Mutations in a minibinder against a bacterial SET domain-containing protein

The target is a SET domain-containing protein from Bacteria, or possibly one domain of it.

Target sequence: MPFIEQVSVKKSPLHGKGIFSNLLIPADTLILVIKGEYIDGAECERRENEEDNVYIFWNGEDSYIDTNNSDKIKFINHDCKPNCYVDNDDEDNLCLYAIRDIIEDEELTIDYGYDEIYENCNCSSCSNQ

Starting binder sequence: MKLVTSPEDALRLLREIKRRGAEVRDVRIDGKDYRAFILPEPDGTVALLAFLKEPQPDPRGYFEIFESAEELERFLNQ

Folding the sequences together gives this model.
């Protein structure tokens, strides 16, 4: 809980909104628990196709978490060299963790997993080569 | 098309069909943009594995087997 108060949603330099750190977040810190509506794959498919919902996280097996109504996590952006990762904890919560030290005003990013699908990426890391 | 439940299973399937020489096409289906991987099978059917291009936290792989290349082309040109 304390670290969720230490990140802010702001306009991202690329486009749209992003999540930014208000202070240094040490490597391996649990930043937030990914909360939302738990749905199965059939409902995930329906929401993506019928509602254009792009805020759904896979949660293992046939379980997904729809974060469309979240305050912060829905705005997490992609980077090919991310500073955050998503994993389950010991209680099967889906959580956001720091990969490395994240400095003040740095945008939090995860790897969306598209590297084997798309040859070109416009994320910050790929654009600043 | 049916959602492949696990992103890792979708990527595993992708690796297999790419190794077998799948054609890559960017297509628009029902108002959504996909990157499609298309593999003709020995029995004349055609496998389609399509991933939504809209940025989101996990790859969304959708899979379908069509009875023929003609059926696939009708589907993609709708």
């Amino acid at each position: 809980m304390p670290f969720i108060e230490q990140v802010s949603v702001k306009k991202s330099p690329l486009h749209g909104k992003g999540i930014f750190s208000n202070l240094l977040i040490p490597a391996d810190t649990l930043i937030l628990v990914i909360k939302g509506e738990y749905i199965d794959g059939a409902e995930c498919e329906r929401r993506e196709n019928e509602e254009d919902n792009v805020y759904i996280f896979w949660n293992g097996e046939d379980s997904y978490i729809d974060t469309n109504n979240s305050d912060k996590i829905k705005f997490i952006n992609h980077d090919c060299k991310p500073n955050c990762y998503v994993d389950n904890d010991d209680e099967d919560n889906l959580c956001l963790y720091a990969i490395r030290d994240i400095i003040e005003d740095e945008e939090l990013t995860i790897d969306y997993g598209y590297d084997e699908i798309y040859e070109n990426c416009n994320c910050s890391s790929c654009s600043n080569q | 098309m049916k959602l492949v439940t696990s992103p890792e299973d979708a990527l595993r399937l992708l690796r297999e069909i790419k190794r077998r020489g799948a054609e890559v096409r960017d297509v628009r289906i029902d108002g959504k943009d996909y990157r499609a991987f298309i593999l003709p099978e020995p029995d004349g059917t055609v496998a389609l594995l399509a991933f939504l291009k809209e940025p989101q936290p996990d790859p969304r792989g959708y899979f379908e087997i069509f009875e023929s290349a003609e059926e696939l082309e009708r589907f993609l040109n709708q």

All structures and binding outcomes here are computed predictions, and none comes from an assay.

The first mutant changes binder D to G at position 58, where the loop aspartate packs on target W58 and hydrogen-bonds to its backbone. The mutation is predicted to be damaging. Glycine only grazes target I56 and F57, and the binder adopts another pose, suggesting that a side chain here helps seat the loop.

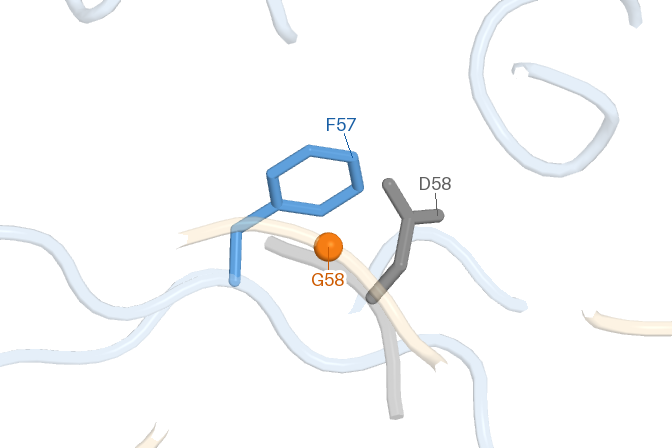
D to G at position 58 near target F57, with the old binder overlaid on the new pose (old side chain gray, new orange, target blue). These views use one predicted model apiece and draw its polar contacts as dashes; the text counts only contacts that most of the models share.

The same binder aspartate is next lengthened, D to E at position 58. This mutant comes out far behind the starting design in the prediction. Glutamate keeps both interactions with target W58, and binder Q56 gains a hydrogen bond to target E48, so the contacts do not explain the decline.

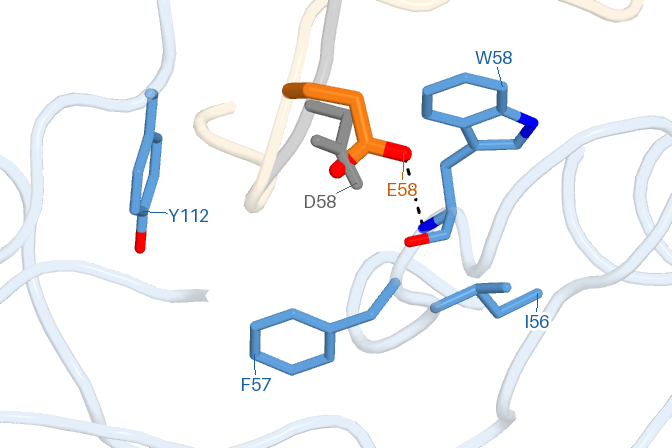
D to E at position 58, with target I56, F57, W58 and Y112.

A double mutant combines R to E at position 15, where the helical arginine forms a salt bridge with target E116, and F to W at position 51, where the strand phenylalanine packs on target I117. The pair is predicted to be tolerated but is not kept. Binder E15 puts like charge beside target E116, while binder W51 still packs on target I117. The salt bridge may be dispensable, or the two effects may cancel.

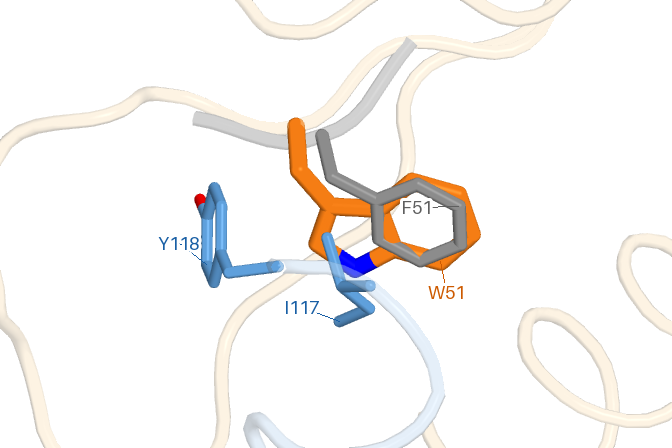
F to W at position 51, with target I117 and Y118.

Two loop mutations follow: Q to P at position 56, which packs on target V54, and D to F at position 58, which lies against target W58. By the model, this mutant is more likely to bind, and it becomes the working design. Binder P56 retains that V54 contact, and binder F58 packs on target F57 and V86 and pairs its backbone with target Y112. Both hydrogen-bond through their backbones to target Y114. A stiffer loop and a ring on a nonpolar patch are plausible reasons, though neither mutation is isolated.

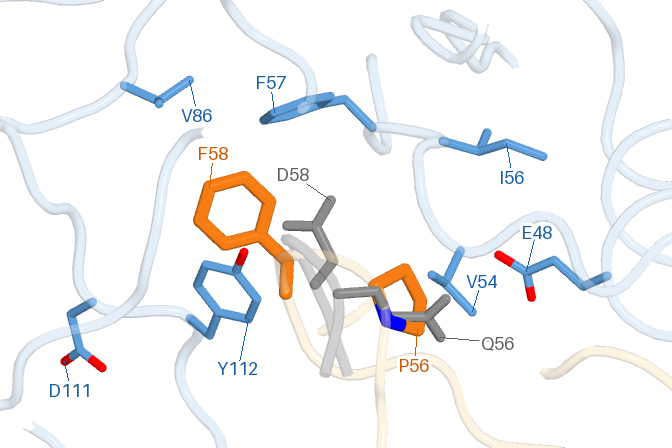
Q to P at position 56 and D to F at position 58, with target residues including V54, F57, V86 and Y112.

In the same loop, P to M at position 55 is paired with R to K at position 60. The proline packs on target Y114, and the arginine forms a salt bridge with target E48 and hydrogen bonds with target I56 and Y114. Together the mutations are predicted to be severely damaging. Methionine reaches target Y118, and lysine keeps the salt bridge but not the Y114 bond. Binder F51 and K53 lose their backbone bonds to target Y118, perhaps because the loop shifts.

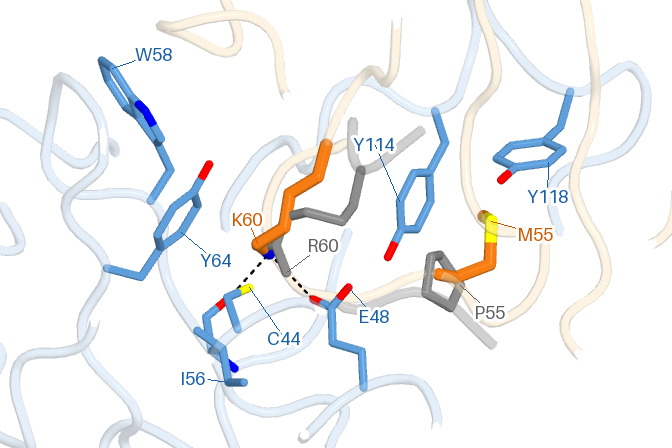
P to M at position 55 and R to K at position 60, with target residues including E48, I56, Y114 and Y118.

The mutation L to R at position 52 replaces a strand residue whose only contact is a backbone hydrogen bond to target Y118. It comes out ahead in the prediction and joins the working design. Arginine keeps that bond and takes over from binder K32 in a salt bridge with target D52. Its positive charge probably suits this acidic edge better than a hydrocarbon.

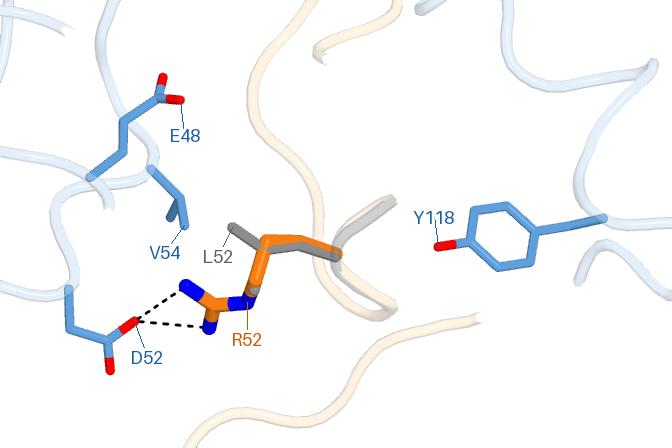
L to R at position 52, with target E48, D52, V54 and Y118.

Binder P59 packs on target G113 and Y114. With P to T at position 59, the binder is less likely to bind, by the model. Threonine trades that packing for hydrogen bonds to the backbone of target Y112 and G113, apparently a poor exchange.

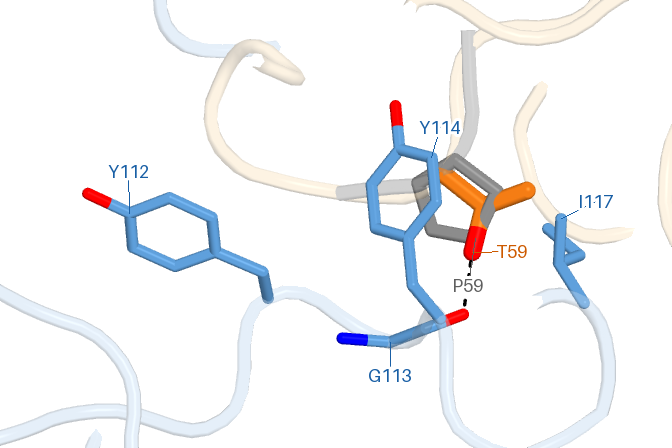
P to T at position 59, with target Y112, G113, Y114 and I117.

Another mutant replaces the same proline, P to V at position 59. The prediction is about level, and proline stays. Valine packs on target G113, Y114 and I117. Since it resembles threonine in shape, nonpolar packing seems to matter more here than the proline ring itself.

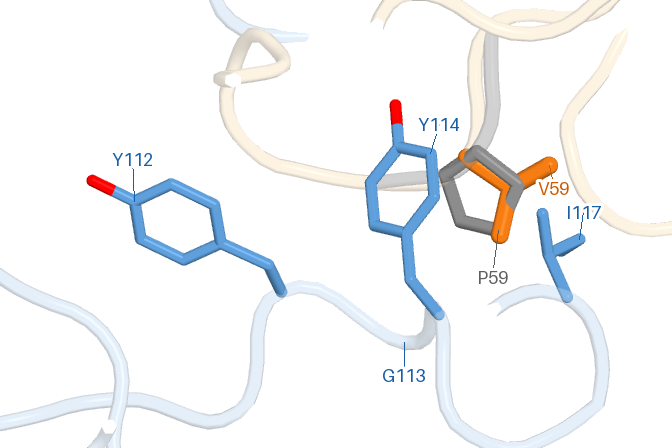
P to V at position 59, with target Y112, G113, Y114 and I117.

Binder F51 now packs on target Y114 and I117 and makes a backbone hydrogen bond to target Y118. The mutation F to L at position 51 leaves the design much less likely to bind, by the model. Leucine holds no stable contact, and the pose changes. Given the earlier tryptophan mutant, this site probably needs a broad aromatic ring.

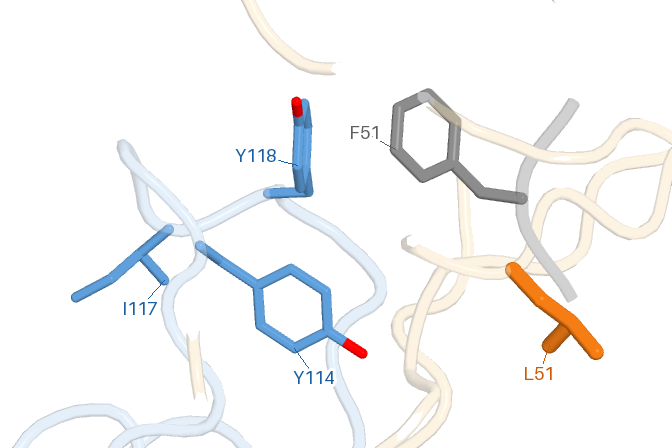
F to L at position 51, with target Y114, I117 and Y118.

In the first helix, L to T at position 14 alters a residue resting on target E116 and I117. The mutant falls behind in the prediction. Threonine touches only I117, and the shorter, more polar side chain likely covers this surface less well.

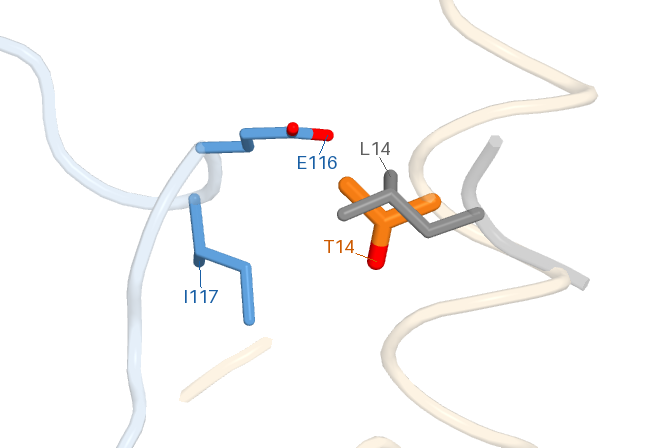
L to T at position 14, with target E116 and I117.

Near the start of that helix, P to N at position 7 replaces a proline packed on target W58. Heavy damage is predicted. Asparagine still touches the tryptophan, but binder S6 no longer does, and binder D9 comes close to the like charge of target E61. Proline may hold this segment in position.

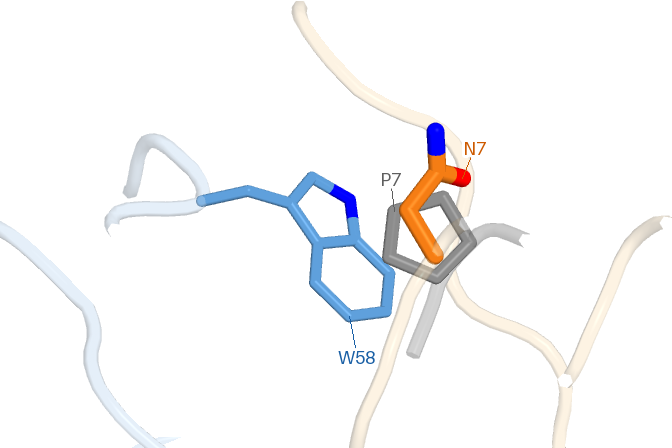
P to N at position 7, with target W58.

The mutation T to K at position 5 affects a loop residue with a backbone hydrogen bond to target Y64. It is predicted to be advantageous and is carried forward. The contacts are unchanged and offer no explanation, although longer-range attraction to the acidic target is possible.

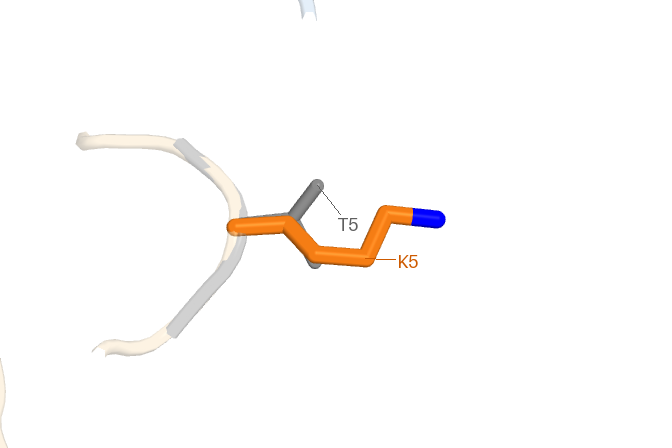
T to K at position 5, with no target residue near enough to draw.

Binder P55, which packs on target Y114, is mutated alone, P to E at position 55. The result trails the working design by a wide margin in the prediction. Glutamate touches target Y114 and Y118, but binder F51 and K53 lose their backbone bonds to Y118, as in the methionine-containing mutant. Proline probably maintains the loop shape that permits these bonds.

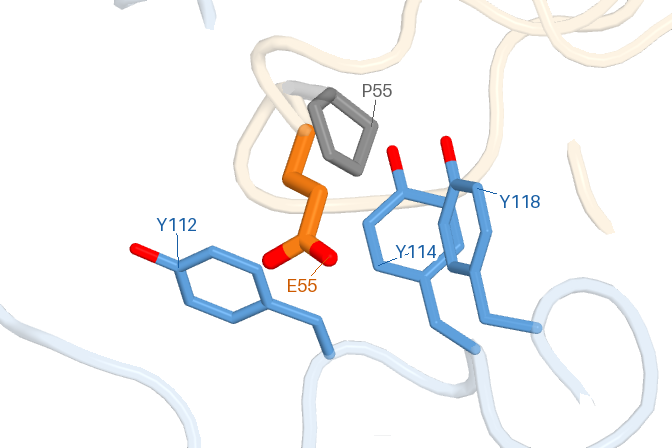
P to E at position 55, with target Y112, Y114 and Y118.

With R to L at position 60, the binder gives up the arginine linking target E48, I56 and Y114. The model rates this mutant far less likely to bind. Leucine packs on target W58 and Y64, but the salt bridge and hydrogen bonds vanish, as do the bonds from binder F51 and K53 to target Y118. The polar interactions of arginine appear to anchor the loop.

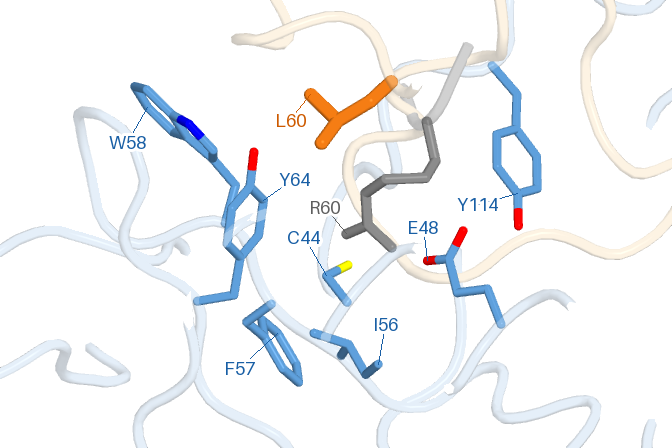
R to L at position 60, with target residues including E48, I56, W58, Y64 and Y114.

Another pair is K to R at position 5, whose backbone bonds to target Y64, and Y to F at position 62, a strand residue that packs on target E45 and N49 and hydrogen-bonds to target E48. The combination is predicted to be very damaging. No reliable binding arrangement emerges, so new contacts cannot be read. Loss of the tyrosine hydroxyl is a possible cause, but it is not tested alone.

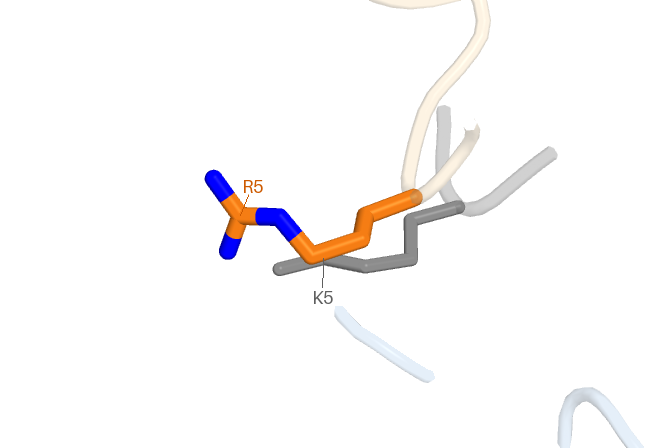
K to R at position 5, overlaid on the earlier pose, with no target residue near enough to draw.

The mutation K to L at position 18 accompanies P to G at position 56. The helical lysine hydrogen-bonds to the backbone of target E116, and the proline packs on target V54 and bonds to target Y114. This mutant lands well behind in the prediction. Leucine has no lasting contact, and glycine only brushes target V54, Y112 and Y114. A lost hydrogen bond, a looser loop or both could be responsible.

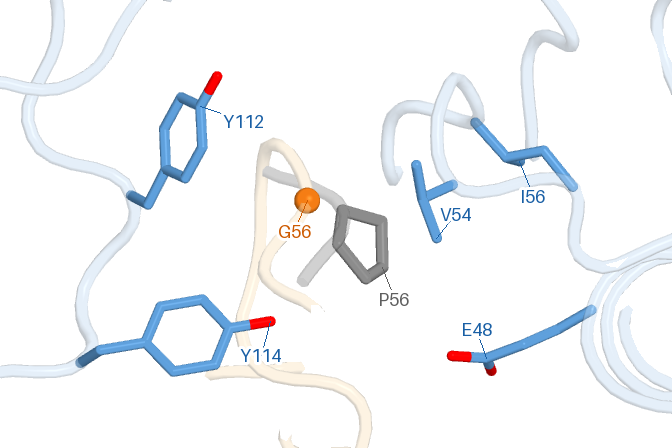
P to G at position 56, with target E48, V54, I56, Y112 and Y114.

One mutant joins P to R at position 7, which rests on target W58, with R to P at position 52, the salt-bridge partner of target D52. Binding is much less likely, by the model. Binder R7 still touches the tryptophan, but binder S6 again loses it. Binder P52 keeps the backbone bond to target Y118 without the salt bridge. Either mutation could account for the drop.

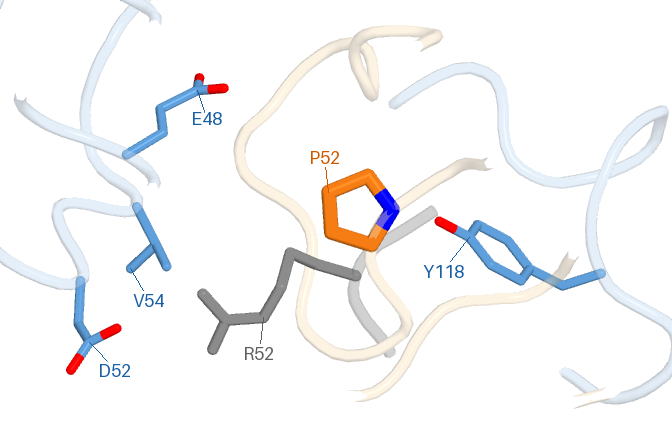
R to P at position 52, with target E48, D52, V54 and Y118.

The pair L to V at position 3 and F to I at position 51 affects a leucine packed on target G41, C44, E45 and Y64 and the ring on target Y114 and I117. The mutant comes out far behind in the prediction. The model cannot place it with confidence. This fits a need for an aromatic residue at binder position 51, though the shorter valine may also contribute.

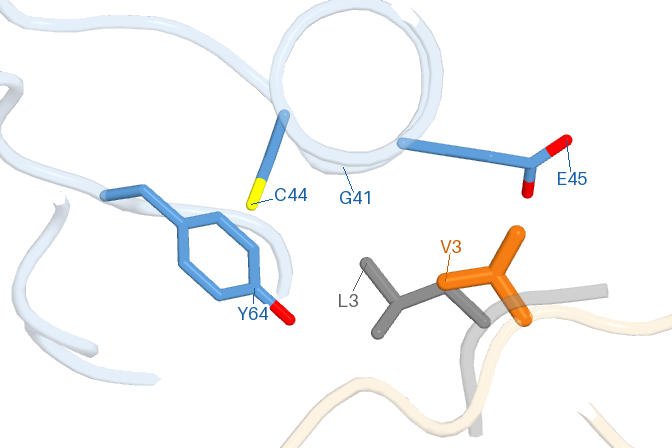
L to V at position 3, overlaid on the earlier pose, with target G41, C44, E45 and Y64.

The best design carries T to K at position 5, L to R at position 52, Q to P at position 56 and D to F at position 58. It is predicted to be far more likely to bind than the starting design, with a confidently modelled interface.

Final binder sequence: MKLVKSPEDALRLLREIKRRGAEVRDVRIDGKDYRAFILPEPDGTVALLAFRKEPPPFPRGYFEIFESAEELERFLNQ

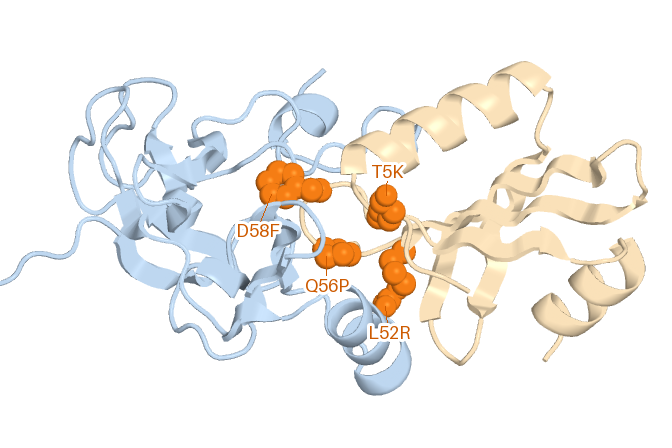
The final complex, with the target pale blue, the binder pale orange and the mutated side chains as orange spheres.

For this target, the predictions favor an interface centered on binder positions 51 to 60. They favor an aromatic residue at 51 against target Y114 and I117, arginines at 52 and 60 facing target D52 and E48, proline at 55, and proline or valine at 59. Binder P56 and F58 are favored as a pair, packing on target V54, F57 and V86. Outside this stretch, they favor binder K5, P7 on target W58 and L14 on target E116 and I117. Binder L3, K18 and Y62 are reasonable to keep, though each is only mutated alongside another residue.

The predictions argue against aliphatic residues at binder position 51, glycine or glutamate at 58, threonine at 14 or 59, leucine at 60, and replacing the prolines at 7 and 55. They also disfavor changes that break the binder's backbone hydrogen bonds to target Y118, even when new contacts form elsewhere.